A tryptophan sits on a helix of the J domain-containing protein from Eutreptiella gymnastica, with arginines and lysines for neighbours. That patch was the target site for an 83-residue minibinder. Every structure and binding effect described here was computed, and nothing was measured.

Target sequence: MSTRALQLAPAFLPPYLHRARAHRCLQRWPQALHDLQAALALGTADSVRFRADIELEAGYVTAEQHHRETQELLPDYPKALGLTGSCTLQVVRRTYWGLAKKFHPDRFVGATEEERQAAVARFQAVSEAYRVLSDPELRAEWEMRSSVWTPPHMRLNVVG

Starting binder: SPERRRRIRKRIRELKRALRQNRRDLREVKREIKKLKRLLKKTKSPRLKRVLKLDIKFDKQERDEIRLAIKEIKREIRELKAQ

Computed backbone of the complex, before any changes:
Amino acid sequence: MSTRALQLAPAFLPPYLHRARAHRCLQRWPQALHDLQAALALGTADSVRFRADIELEAGYVTAEQHHRETQELLPDYPKALGLTGSCTLQVVRRTYWGLAKKFHPDRFVGATEEERQAAVARFQAVSEAYRVLSDPELRAEWEMRSSVWTPPHMRLNVVG
Amino acid sequence: SPERRRRIRKRIRELKRALRQNRRDLREVKREIKKLKRLLKKTKSPRLKRVLKLDIKFDKQERDEIRLAIKEIKREIRELKAQ
């Protein structure tokens, strides 16, 4: 972006902010953060003028990356049950019993060792998903930790 | 308040829909148990008998959980109507 374009109006956002926001929307958090940090390091009049905007965007990038990394450590319990949408307790219970019957290790007695081990793993995954999703306290904790990030200043009635 | 009463009525409608679905599921699992019991009587293979007995055991556990869910839904509806 030319220096002349950056001098035209206070409402004009620098191209590096637009690029960083685009990276964030595409979940390219390292690239977004690199652009924002590089802008701060240059110390140009432009980077000073928009310092608050740069820092806010960097905060969003960091928070989203951390949230995503935390979610990658959490089991995807609905996926373990083959559920892709809203999963009420009733749907979870019905799905669990069908899968537990299908993958119970006793059904694989005559199978190869590899097939039996796969069935055990599947049965364990299904059973753990049911344990968490069917217990109101465990489910609420899991949902809280896996929820979509909302920046603190955009939250209304944070305490319910 | 009018808003509280609307939320209660909405919750009752949701519970009644869930109750109907659980009753359908109960009928389905009962039919499956009956079908499996008929197959068990006709099956001579000891291995297949063991598999069918396992299937019946799991279906009975599902049936019992559905019965409990129905009981709990009915209780919640009664409690909301008493408000």

At the start, the binder's second helix lay across that tryptophan, W97, and reached the target's loop residue H104, while its first helix met Q90 and R94. Each trial was built on the current lead, the best design up to that point, and compared with it.

The first trial was F58N, in the binder's second helix. The phenylalanine had rested against the target's W97, A100, K101 and H104. The result was a predicted loss, with no reliable binding pose. A small, polar asparagine probably could not cover the same greasy surface.

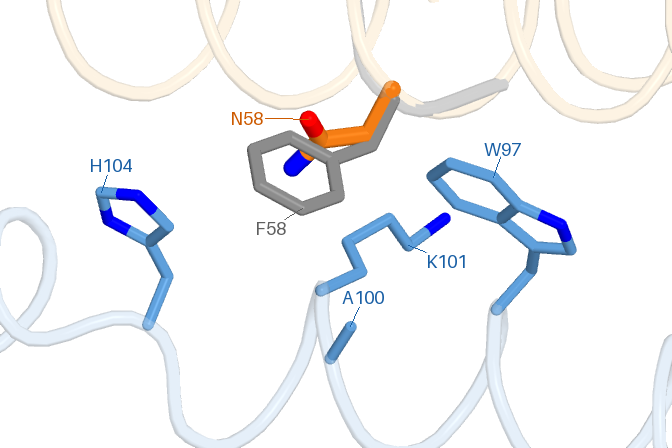
F58N overlaid on the earlier pose by W97, A100, K101 and H104, with the old side chain gray, the new one orange and target residues blue. Here and below, any dashes link polar atoms that lie close in one sampled model; the text goes by what most predictions agree on, which may be fewer bonds.

Next came N22H with Q61F. The binder's N22 had grazed Q90, and its Q61 had leaned on W97. This variant was expected to be a weaker binder and could not be placed with confidence. Either bulky ring may have fitted poorly.

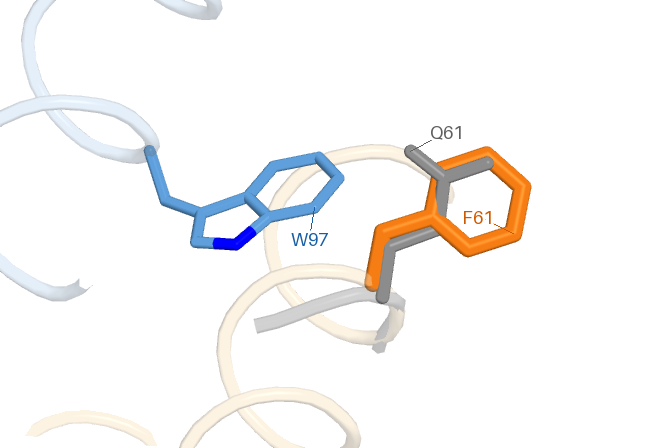
Q61F overlaid on the earlier pose beside the target's W97.

Q21E changed a first-helix glutamine that had packed against the target's Q90. It brought a large predicted gain and became the current lead. The glutamate only brushed Q90, while the binder's I66 replaced E65 in packing against R93. These contacts hardly explain the gain, though a negative charge plausibly suited the nearby arginines.

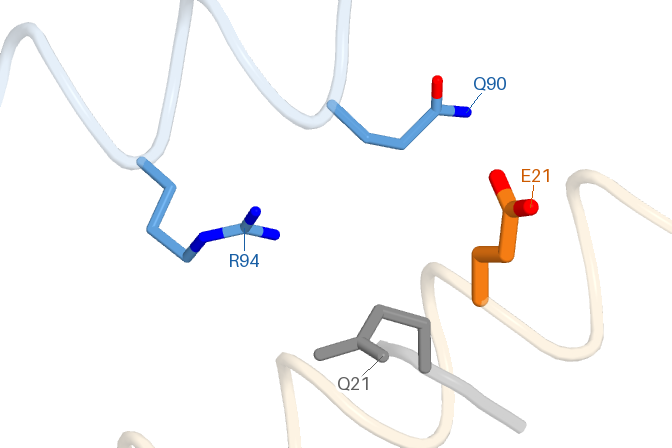
Q21E with the target's Q90 and R94.

A18S and E62D were tried together. The binder's A18 had made no lasting contact, whereas E62 had lain against W97. Predicted binding was much weaker, and no dependable pose emerged. The shorter aspartate may have fallen short of the tryptophan, and both new residues are poorer helix formers than those they replaced.

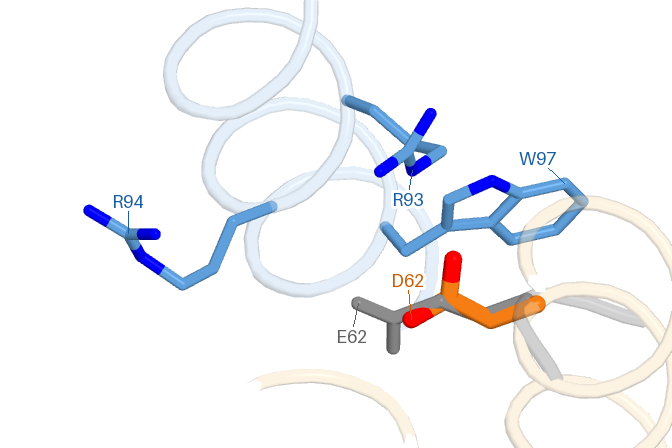
E62D overlaid on the earlier pose near the target's R93, R94 and W97.

L54D replaced a second-helix leucine that had touched the target's H104. A large predicted loss followed, leaving the pose uncertain. Aspartate likely gave up nonpolar contact while bringing a negative charge close to the target's own D106.

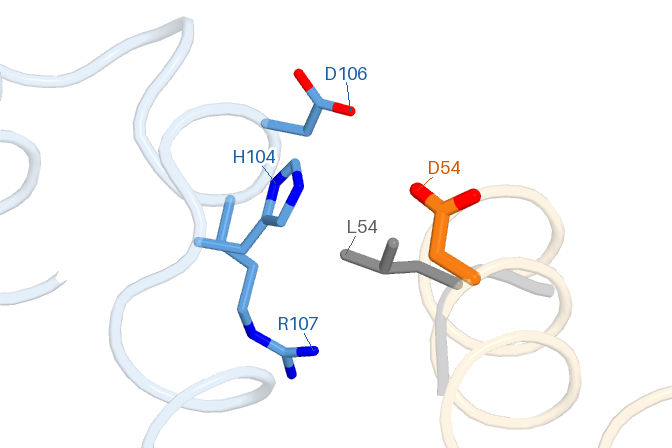
L54D overlaid on the earlier pose by the target's H104, D106 and R107.

F58R returned to the phenylalanine lying against W97, A100, K101 and H104. The variant was predicted to bind far more weakly and had no convincing pose. Arginine is long enough to cover some of this surface, but its positive charge was probably unwelcome beside the target's K101 and R107.

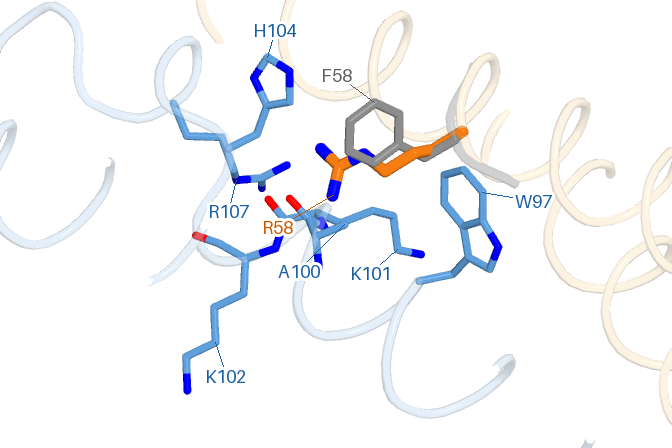
F58R overlaid on the earlier pose among the target's W97, A100, K101, H104 and R107.

D55Q altered a binder aspartate that had packed against K101 and formed a salt bridge, a pairing of opposite charges, with R107. This gave a large predicted loss and no trustworthy pose. Glutamine is neutral and longer, so it presumably could not reproduce that pairing.

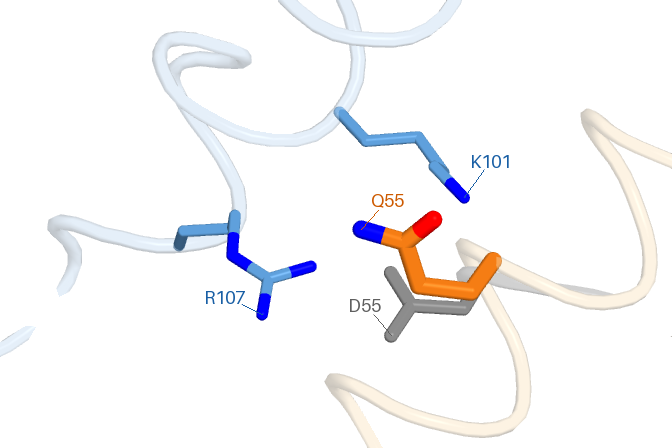
D55Q overlaid on the earlier pose by the target's K101 and R107.

The next trial combined D59E and E62M. The binder's D59 had formed a salt bridge with K101, and E62 had contacted W97. The pair was expected to make a much weaker binder, and its placement was unresolved. A longer acid may have misaligned the bridge, or methionine may have removed a useful charge.

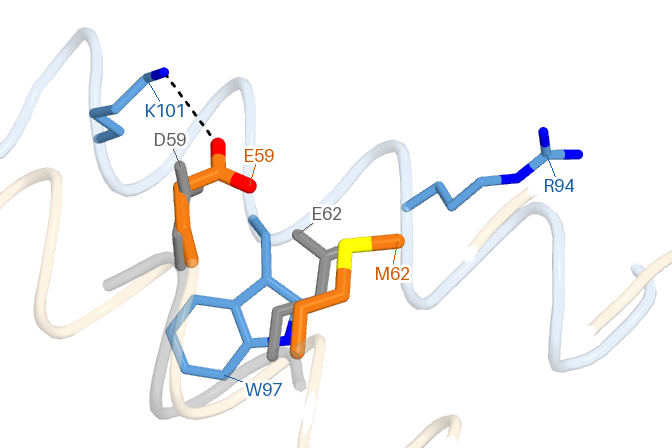
E62M and D59E with the target's R94, W97 and K101.

K42R came with Q61E. The binder's K42, in the first helix, had no steady contact with the target, while Q61 lay against W97. The outcome was a predicted loss. R42 still made no steady contact and E61 still touched W97, so the contacts leave this result unexplained.

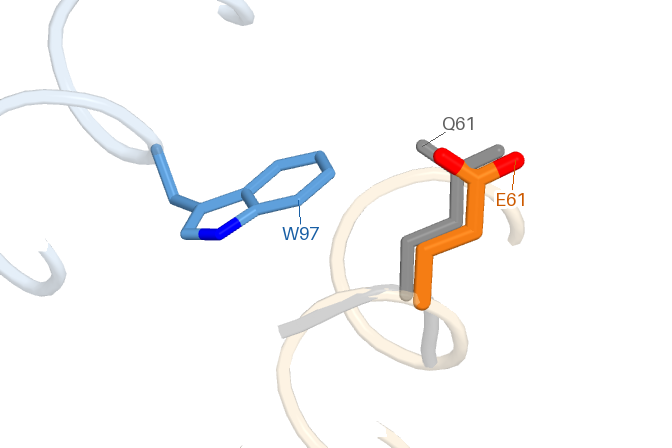
Q61E beside the target's W97.

N22D changed a first-helix asparagine that, in the current lead, made a hydrogen bond to R93. The design was predicted to bind more tightly and was carried forward. D22 formed a salt bridge with R93 and a hydrogen bond to Q90. Nearby, the binder's E21 settled against Q90, and D25 bridged to R93 and packed against R94. Since aspartate and asparagine have nearly the same shape, the added charge was the likely cause.

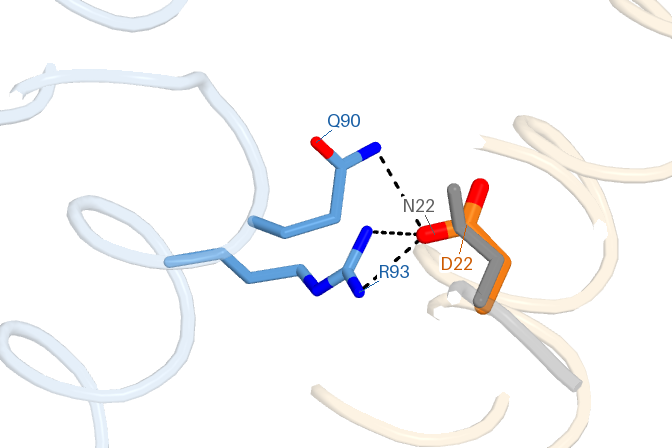
N22D with the target's Q90 and R93.

D22Q and D55E then changed a binder aspartate on each helix. D22 had engaged Q90 and R93, and D55 had engaged K101 and R107. Together they produced a large predicted loss, with no clear pose. Position 22 gave up its charge and both side chains grew longer, and either change could have disrupted a salt bridge.

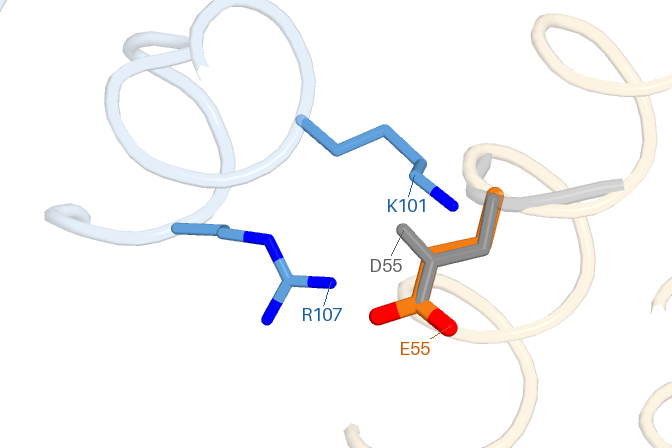
D55E overlaid on the earlier pose by the target's K101 and R107.

V51N was paired with F58M, both in the second helix. V51 had skimmed the target's R107, and F58 had covered W97, A100, K101 and H104. This was a predicted gain, and both substitutions entered the current lead. N51 also only skimmed R107, M58 kept the phenylalanine's partners, and the binder's D55 stopped packing against K101. Flexible, nonpolar methionine may have fitted the surface better, but neither substitution was tried alone.

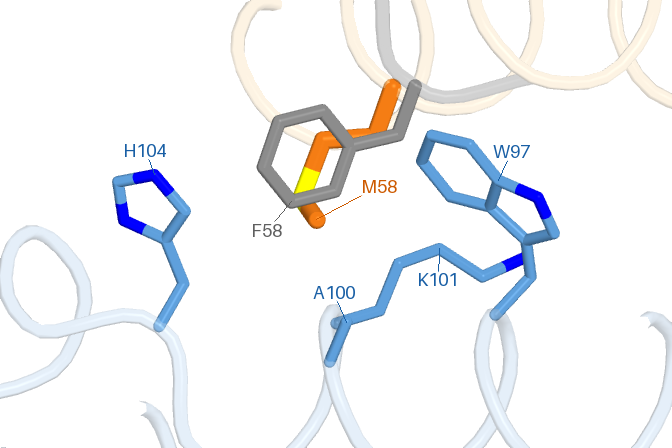
F58M among the target's W97, A100, K101 and H104.

A18N and D25Y both fell in the first helix. A18 now grazed Q90, while D25 formed salt bridges with R93 and R94. The variant was predicted to bind more weakly. N18 still grazed Q90, and Y25 lay against both arginines but had no charge to pair with them. The binder's E28 picked up a bridge to R94, while E21 lost its own and D22 lost its hydrogen bond to Q90. The tyrosine probably disturbed this polar network, though A18N may have contributed.

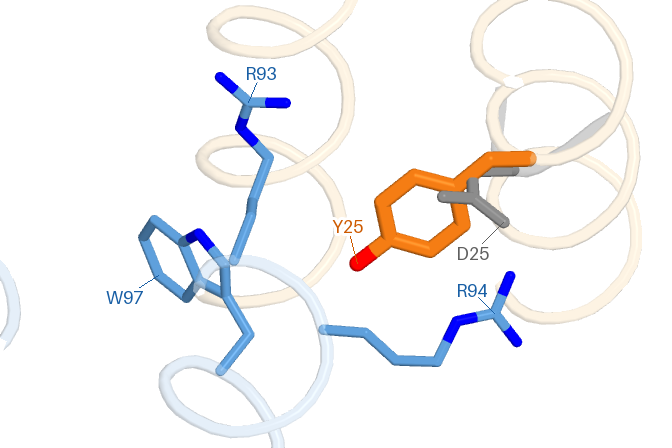
D25Y with the target's R93, R94 and W97.

D55Y was tried with Q61M. The binder's D55 had bridged to R107, and Q61 had rested on W97. This design was expected to be a weaker binder. Y55 packed against K101 and R107 and hydrogen bonded to R107, while M61 stayed on W97. The added packing may not have made up for the salt bridge, although the methionine's share is unknown.

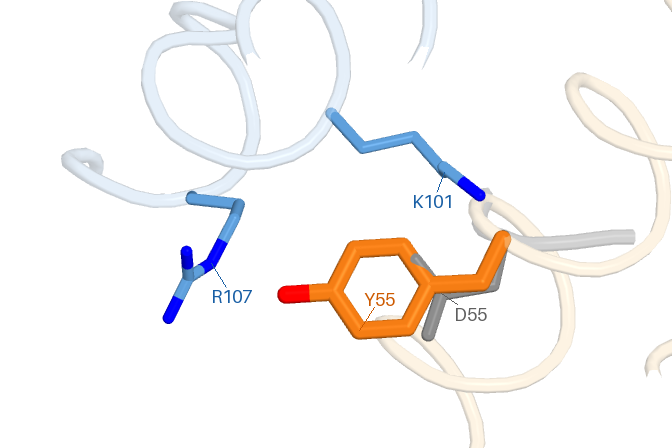
D55Y with the target's K101 and R107.

D59N changed the binder aspartate that paired with the target's K101. Predicted binding was essentially unchanged, and the current lead was kept. N59 made a hydrogen bond to K101, and the binder's E62 formed a salt bridge with that lysine, which probably compensated for the missing charge.

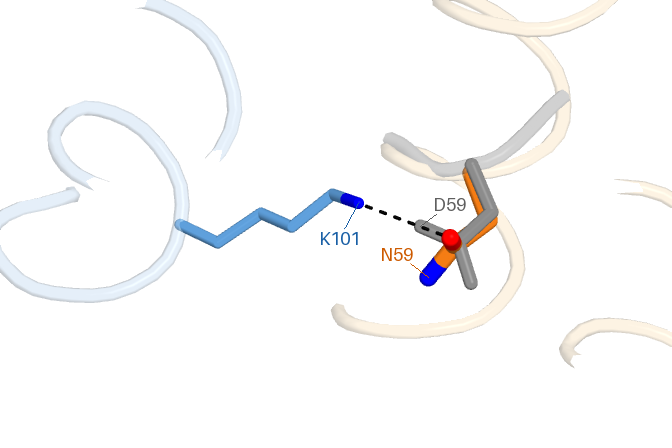
D59N beside the target's K101.

The best design overall carried Q21E, N22D, V51N and F58M. It was expected to be a much stronger binder than the starting design, and its interface was modelled with confidence.

Final binder: SPERRRRIRKRIRELKRALREDRRDLREVKREIKKLKRLLKKTKSPRLKRNLKLDIKMDKQERDEIRLAIKEIKREIRELKAQ

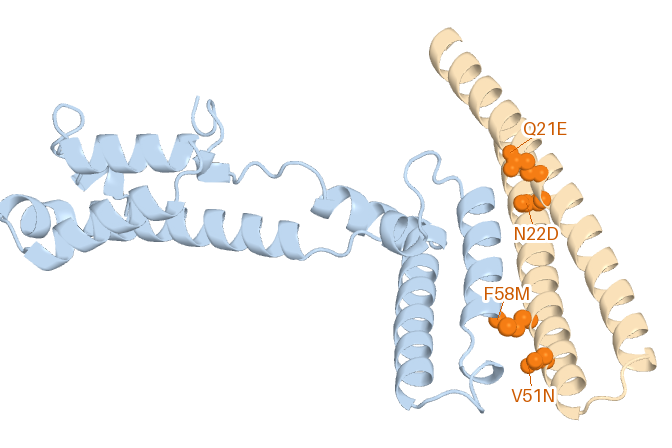
The final complex, with the target pale blue, the binder pale orange and the side chains that differ from the start as orange spheres.

Against this target, the predictions favor nonpolar contact flanked by well-placed acids. Binder position 58 suits a sizeable hydrophobic side chain, methionine or phenylalanine, against the target's W97, A100, K101 and H104, with leucine at 54 covering H104. On the first helix, the binder's E21, D22 and D25 answer the target's Q90, R93 and R94. On the second, a short aspartate at 55 is preferred opposite R107, while position 59 accepts aspartate or asparagine opposite K101.

The binder's Q61 and E62 line W97 and look best retained, although they were only changed alongside other positions. E65, which hydrogen bonds to the target's W97 and Y130, and I66, against R93, complete the modelled interface but were never varied. The predictions argue against a small polar or positive residue at 58, an acid at 54 and longer replacements for D55, and more tentatively against a bulky ring at 25.